Designing a minibinder against ribosomal protein bS20

The target was the small ribosomal subunit protein bS20 from an Acidobacteriota bacterium.

Target sequence: MPNVKSAEKRMRQNVRRRSNNRRRRSEMRTEIKRFRQLLSDKKVDDARDVLKGVYSVIDRTAQHGVIHSNTAARYKSRLAKHLNESAS

Starting binder sequence: SEELERQIGETLMALLTVIEKVQANEEWLEDYRYEIKELEAEEKQDQKNLRNAKADEAQVTAKIEALKREARPIAERYLALLAEQARLRAQQ

Computed backbone of the complex, before any changes:
């Protein structure tokens, strides 16, 4: 039955995709944590310097469908807010 | 028979499509739950900051009232001195 063999292949591809997505999510959370640690350490200029890179990781993670676009939008907004609060 | 086999295959593919959507939404749900926990922690800190600001407001309010109580007799004395000055000037 061709559709059953196609389904089995699709299931194996889905397992690999989900594993890759877990890795991508973890990498994004690591970059967010790095930014937050810089702010916690009062390294506001360093945090500002890395923010664009953190945005890029968040946006790519959403583009790959790993996180919902709402999640990405709120992370970016919260990171910007925290940077602004630390700079004042 | 061949039609039944085709329908079985098509139904299996449809089921996998729905299961994959369920799994994607379950992962997004966990992302939302993770975000909610972070926001709840931030809210607790904001509530602490609000309580501290309210305490500072109360302290300053009490100081203002105390200063107003101190000012009243000084103002009364000032007005009494002006009245005495006016009285003395009227004698000339």
């Amino acid at each position: 039955m061709p559709n059953v063999k196609s389904a089995e292949k699709r299931m194996r591809q889905n397992v690999r995709r989900r594993s890759n997505n877990r890795r991508r999510r973890s990498e994004m959370r690591t970059e967010i944590k790095r930014f937050r640690q810089l702010l916690s350490d009062k390294k506001v200029d360093d945090a500002r310097d890395v923010l664009k890179g953190v945005y890029s990781v968040i946006d790519r993670t959403a583009q790959h469908g790993v996180i919902h676009s709402n999640t990405a939008a709120r992370y970016k907004s919260r990171l910007a807010k925290h940077l602004n609060e630390s700079a004042s | 028979s061949e039609e039944l086999e085709r329908q079985i295959g098509e139904t299996l593919m449809a089921l996998l499509t729905v299961i994959e959507k369920v799994q994607a939404n379950e992962e997004w749900l966990e992302d939302y739950r993770y975000e909610i926990k972070e926001l709840e922690a931030e809210e607790k800190q904001d509530q602490k900051n609000l309580r501290n600001a309210k305490a500072d407001e109360a302290q300053v309010t009490a100081k203002i009232e105390a200063l107003k109580r101190e000012a009243r007799p000084i103002a009364e004395r000032y007005l009494a001195l002006l009245a005495e000055q006016a009285r003395l000037r009227a004698q000339q």

All structures and binding outcomes here were computed, not measured.

1. Lys21→Gln, Trp28→Arg and Tyr32→Ile, in helix 1 of the starting binder, weakened the modelled interaction. Two aromatic rings were removed, but neither sequence could be placed reliably on the target, so no contact explained the result. The starting binder remained the parent sequence.

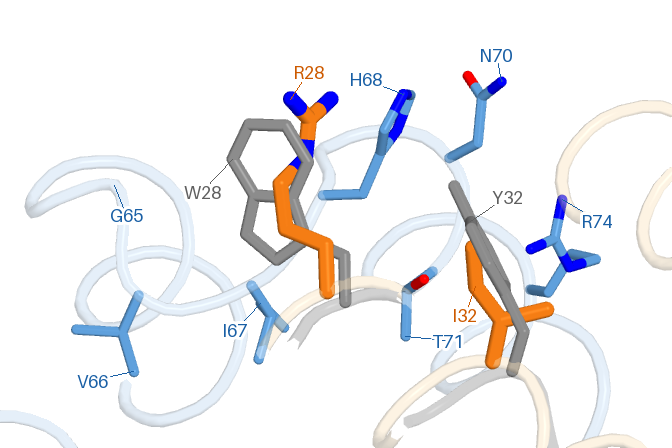
Binder changes Trp28→Arg and Tyr32→Ile, with old side chains gray, new ones orange and target residues, including Val66, Ile67 and His68, blue. Throughout, dashed lines are the polar contacts of just the one model drawn; a bond that most other predictions lack is treated as absent in the text.

2. The predicted effect of Glu5→Met, Met13→Val and Asp31→Glu, all in helix 1, was negative. Valine generally suits a helix less well than methionine, but without a dependable model of the complex the cause stayed unknown. The changes were dropped.

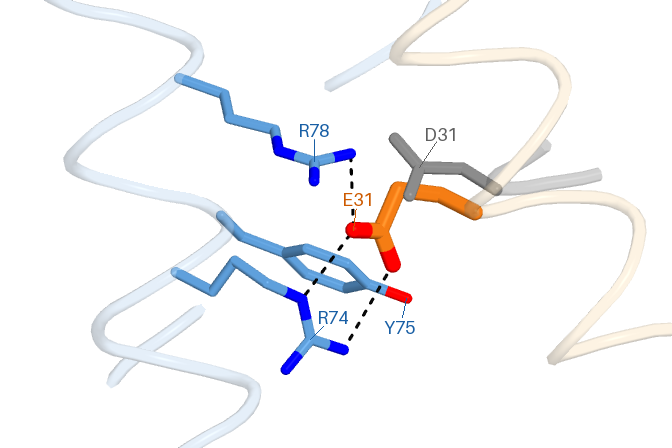
Binder change Asp31→Glu, with the parent overlaid on the variant, and target Arg74, Tyr75 and Arg78.

3. Met13→Trp, Glu20→Gln and Tyr32→Ser were predicted to be tolerated, performing about as well as the parent sequence. Helix 1 gained one aromatic side chain and lost another, along with a negative charge, yet its position on the target remained uncertain. The parent sequence was kept.

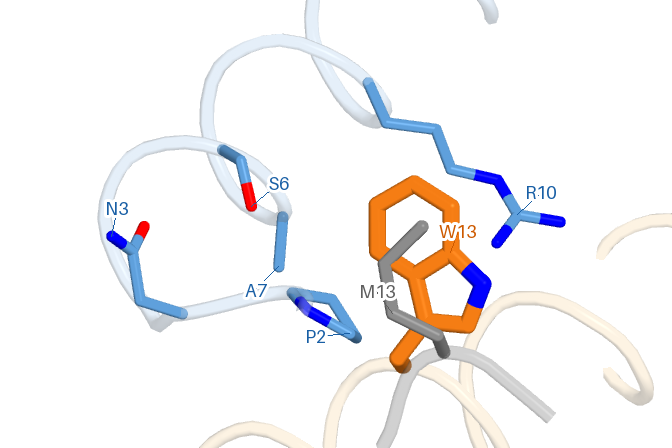
Binder change Met13→Trp with target Asn3, Ser6, Ala7 and Arg10.

4. With Glu5→Ala, Leu16→Arg and Asp31→Ala in helix 1, the modelled interaction got weaker. Removing two acids and adding an arginine may have been unfavorable against so basic a target, although there were no trustworthy contacts to support that inference. The variant was discarded.

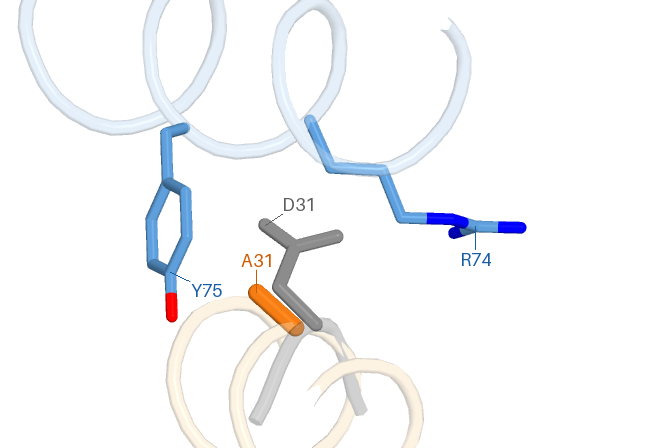
Binder change Asp31→Ala, with the parent overlaid on the variant, and target Arg74 and Tyr75.

5. Arg6→Tyr, Gln23→Leu and Glu35→Tyr were predicted to be damaging. Three polar or charged side chains of helix 1 became more hydrophobic, but no clear binding mode emerged to account for the decline. The parent sequence stood.

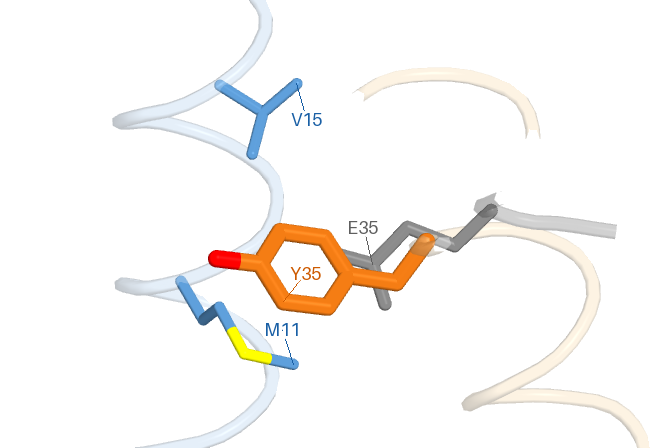
Binder change Glu35→Tyr, with the parent overlaid on the variant, and target Met11 and Val15.

6. Combining Met13→Trp, Glu20→Asn and Tyr34→Leu in helix 1 had a negative predicted effect, and none was retained. The same tryptophan had been tolerated in variant 3, suggesting that its companion changes made the difference. The complex was too uncertain to show how.

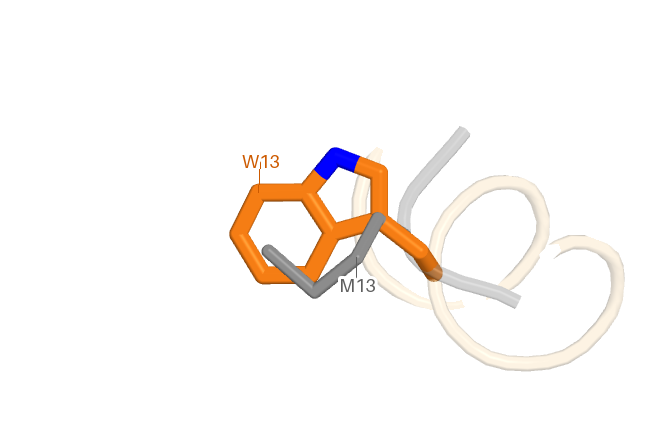
Binder change Met13→Trp, with the parent overlaid on the variant and no target residue near enough to draw.

7. Ala24→Gln in helix 1, with Asn52→Gly and Gln85→Arg in helix 2, was predicted to be advantageous. The binder now took a well-defined position. Its Gln24 hydrogen-bonded to the backbone of Gly65 in a target loop, something an alanine methyl group cannot do. Binder Gly52 only grazed target Arg74, and binder Arg85 made no consistent contact. Gln24 was thus the most plausible contributor, although it was not tested alone. This variant became the parent sequence.

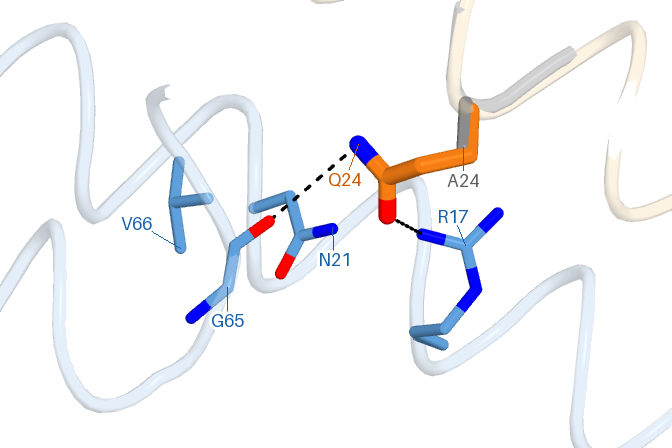
Binder change Ala24→Gln with target Arg17, Asn21, Gly65 and Val66.

8. Trp28→Arg, Tyr32→Ile and Asp56→Glu made the modelled interaction much weaker. In the parent sequence, Trp28 hydrogen-bonded to the backbone of target Val66 and lay against target Ile67 and His68, while Tyr32 touched and hydrogen-bonded to that histidine. On helix 2, binder Asp56 formed a hydrogen bond with target Asn70 and a salt bridge with target Arg74. The variant had no reliable placement and was rejected. Neither arginine nor isoleucine offers an aromatic ring, which may have cost the binder its fit against the loop.

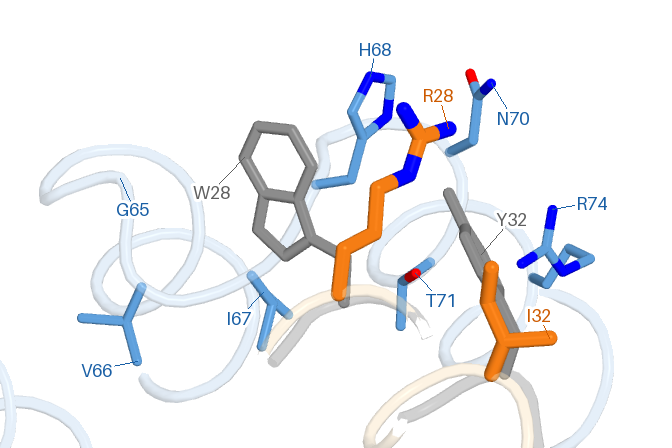
Binder changes Trp28→Arg and Tyr32→Ile with target Val66, Ile67 and His68.

9. For Thr17→Ser, Glu38→Met and Asp56→Glu, the predicted effect was negative. On helix 1, Thr17 had hydrogen-bonded to target Arg10, and Glu38 had formed salt bridges with target Arg36 and Arg78 and a hydrogen bond with target Tyr75. Methionine cannot pair with those charges, and the longer acid at position 56 may have fitted poorly beside target Asn70. The binding mode became uncertain, and the parent sequence was retained.

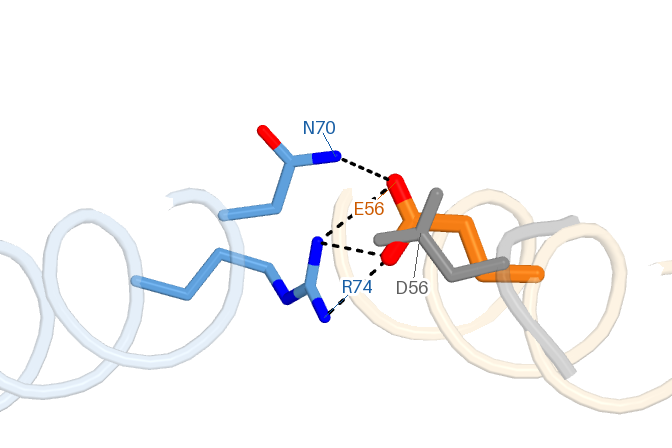
Binder change Asp56→Glu with target Asn70 and Arg74.

10. Trp28→Arg, Tyr32→Ile and Gly52→Gln were predicted to be severely damaging and were not kept. No dependable complex remained, even though binder Asp56 was intact. Because variants 1, 8 and 10 all removed the same two rings and all declined, that shared pair was the likeliest cause. A contribution from the larger side chain at position 52, near target Arg74, could not be excluded.

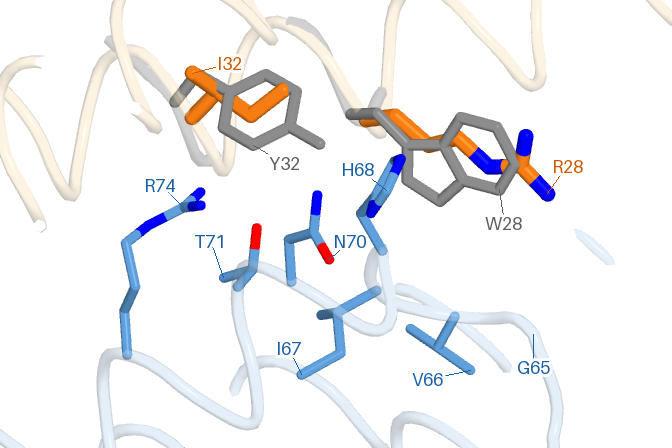
Binder changes Trp28→Arg and Tyr32→Ile with target residues Gly65 to His68.

11. The modelled interaction weakened sharply with Leu16→Arg, Glu35→Arg and Glu38→Asp in helix 1. Binder Leu16 had rested against target Ala7 and Met11, and binder Glu35 had formed a salt bridge with target Arg74. The changes presumably put one positive charge on a nonpolar patch and another opposite an arginine, while shortening the acid that had reached target Arg36 and Arg78. Their separate effects were unresolved, and the variant, lacking a defined placement, was dropped.

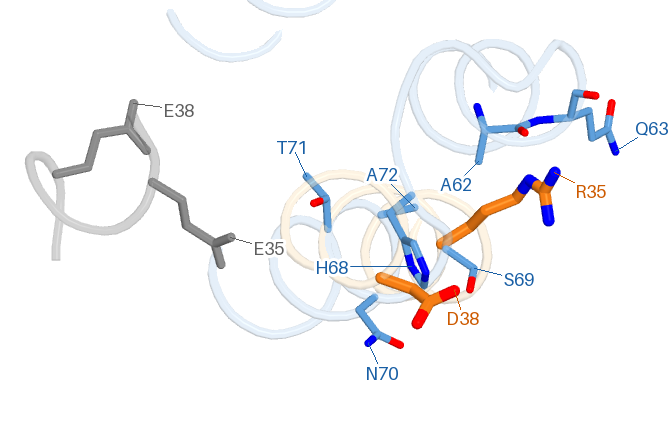
Binder changes Glu38→Asp and Glu35→Arg, overlaid on the parent complex, with target residues including His68, Asn70 and Thr71.

12. Leu39→Met in helix 1, with Ala53→Glu and Asp56→Met in helix 2, had a negative predicted effect. Binder Leu39 had leaned on target Arg78, whereas binder Ala53 only brushed target Arg74. Methionine at position 56 lacked the carboxylate that had engaged target Asn70 and Arg74, one possible reason why the complex became poorly defined. The parent sequence was unchanged.

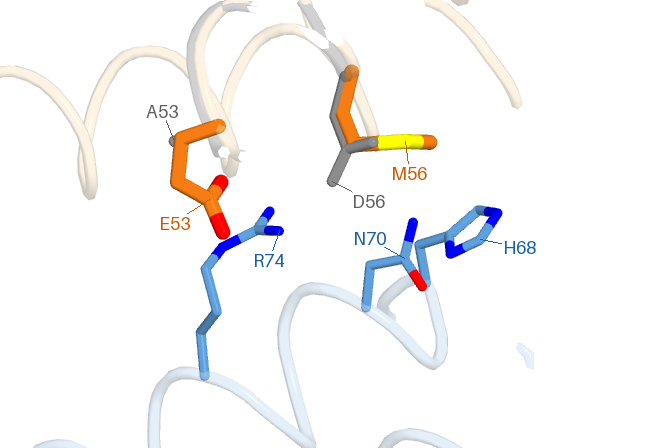
Binder changes Asp56→Met and Ala53→Glu, overlaid on the parent complex, with target His68, Asn70 and Arg74.

13. Glu10→Thr, Asn49→Gln and Asp56→Ser were predicted to be highly damaging. Glu10 in helix 1 had made only marginal contact with target Pro2, and Asn49 in helix 2 had lain against target Arg74. The variant could not be positioned reliably and was set aside. Glutamate, methionine and serine at position 56 had each accompanied a decline, suggesting that both the charge and the length of aspartate mattered, though it was never changed alone.

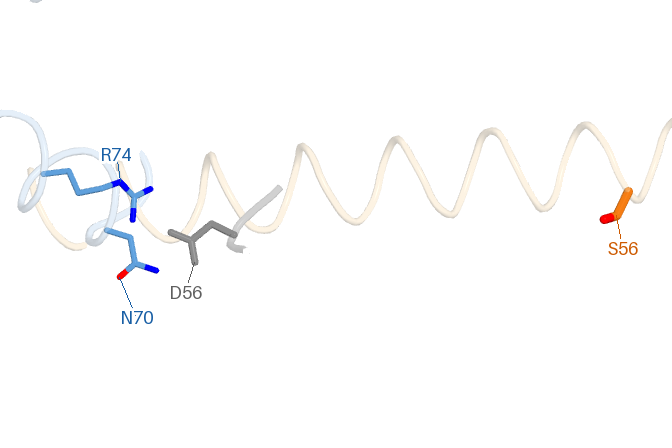
Binder change Asp56→Ser, overlaid on the parent complex, with target Asn70 and Arg74.

14. Trp28→Tyr, Tyr32→Phe and Asn49→His made the modelled interaction much stronger. Binder Tyr28 still lay against target Ile67 and His68, but hydrogen-bonded to the backbone of target Gly65 instead of Val66. Binder Phe32 kept contact with target His68 without the former hydrogen bond. Where asparagine had touched only target Arg74, binder His49 also reached target Ser77 and Arg78 and hydrogen-bonded to the serine. Keeping rings against the loop while broadening the helix 2 contact plausibly explained the gain, but no single change could be credited. All three entered the parent sequence.

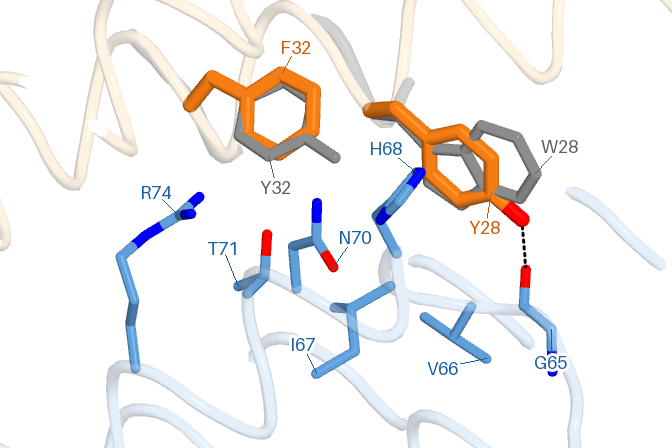
Binder changes Trp28→Tyr and Tyr32→Phe with target Gly65, Val66, Ile67 and His68.

15. The predicted effect of Leu16→Ala, Glu20→Lys and Tyr34→Ala in helix 1 was strongly negative. The alanines trimmed away side chains that had covered target Ala7 and Met11 from position 16, and target Arg29 from position 34. Binder Glu20 had touched target Asn14 and formed a salt bridge with target Arg10, which lysine would be expected to repel. Any of these losses may have left the binding mode undefined, and the variant was rejected.

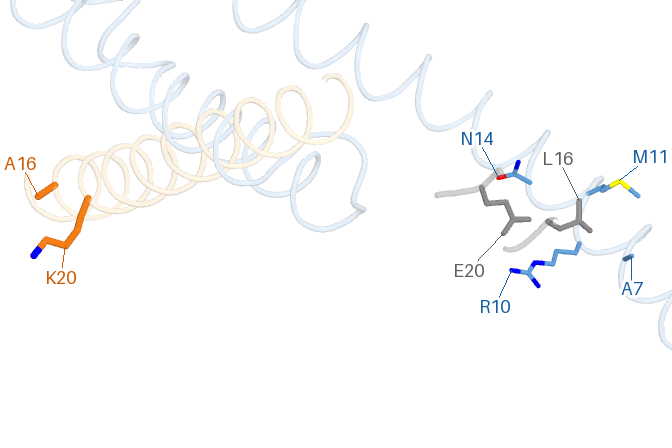
Binder changes Glu20→Lys and Leu16→Ala, overlaid on the parent complex, with target Ala7, Arg10, Met11 and Asn14.

16. Glu5→Gln, Thr17→Asp and Glu20→Ser in helix 1 left the modelled interaction essentially unchanged. Position 5 had no persistent target contact before or after. Binder Ser20 gave up the salt bridge to target Arg10 and only skimmed target Asn14 and Arg17, and binder Gln23 lost its hydrogen bond to that asparagine. However, binder Asp17 formed a salt bridge with target Arg10 in place of threonine's hydrogen bond, so moving the acid one helical turn apparently compensated. The parent sequence was kept.

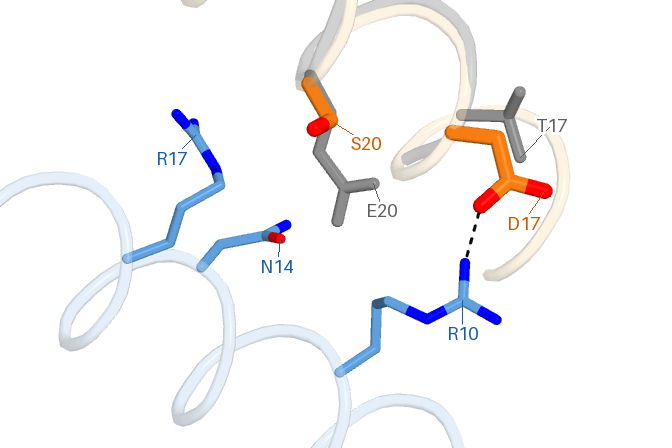
Binder changes Glu20→Ser and Thr17→Asp with target Arg10, Asn14 and Arg17.

The best design was variant 14, with a predicted interaction far stronger than that of the starting binder. It carried Ala24→Gln, Trp28→Tyr, Tyr32→Phe, Asn49→His, Asn52→Gly and Gln85→Arg.

Final binder sequence: SEELERQIGETLMALLTVIEKVQQNEEYLEDFRYEIKELEAEEKQDQKHLRGAKADEAQVTAKIEALKREARPIAERYLALLAERARLRAQQ

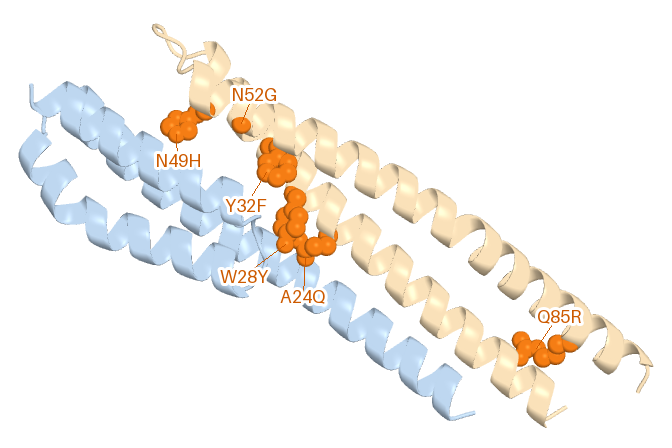
The final complex, with the target pale blue, the binder pale orange and side chains that differ from the start as orange spheres.

Against this target, the predictions favored aromatic side chains at binder positions 28 and 32, covering target Ile67 and His68, with binder Gln24 and Tyr28 donating hydrogen bonds to the backbone of target Gly65. The preferred binder also set nonpolar Leu12, Met13 and Leu16 around target Ala7, and its His49 against target Arg74, Ser77 and Arg78.

They also favored acids opposite the target's many basic residues. Binder Asp31 met target Arg25 and Arg29, binder Glu35 and Asp56 shared target Arg74, binder Glu38 and Glu42 shared target Arg78, and binder Asp46 paired with target Lys81. Target Arg10 accepted an acid from either position 17 or 20.

The binder changes to avoid, all inferred from combinations, were removing the rings at 28 and 32, replacing Asp56, shortening or neutralizing Glu38, trimming Leu16 and Tyr34, and placing positive charge at 16, 20 or 35.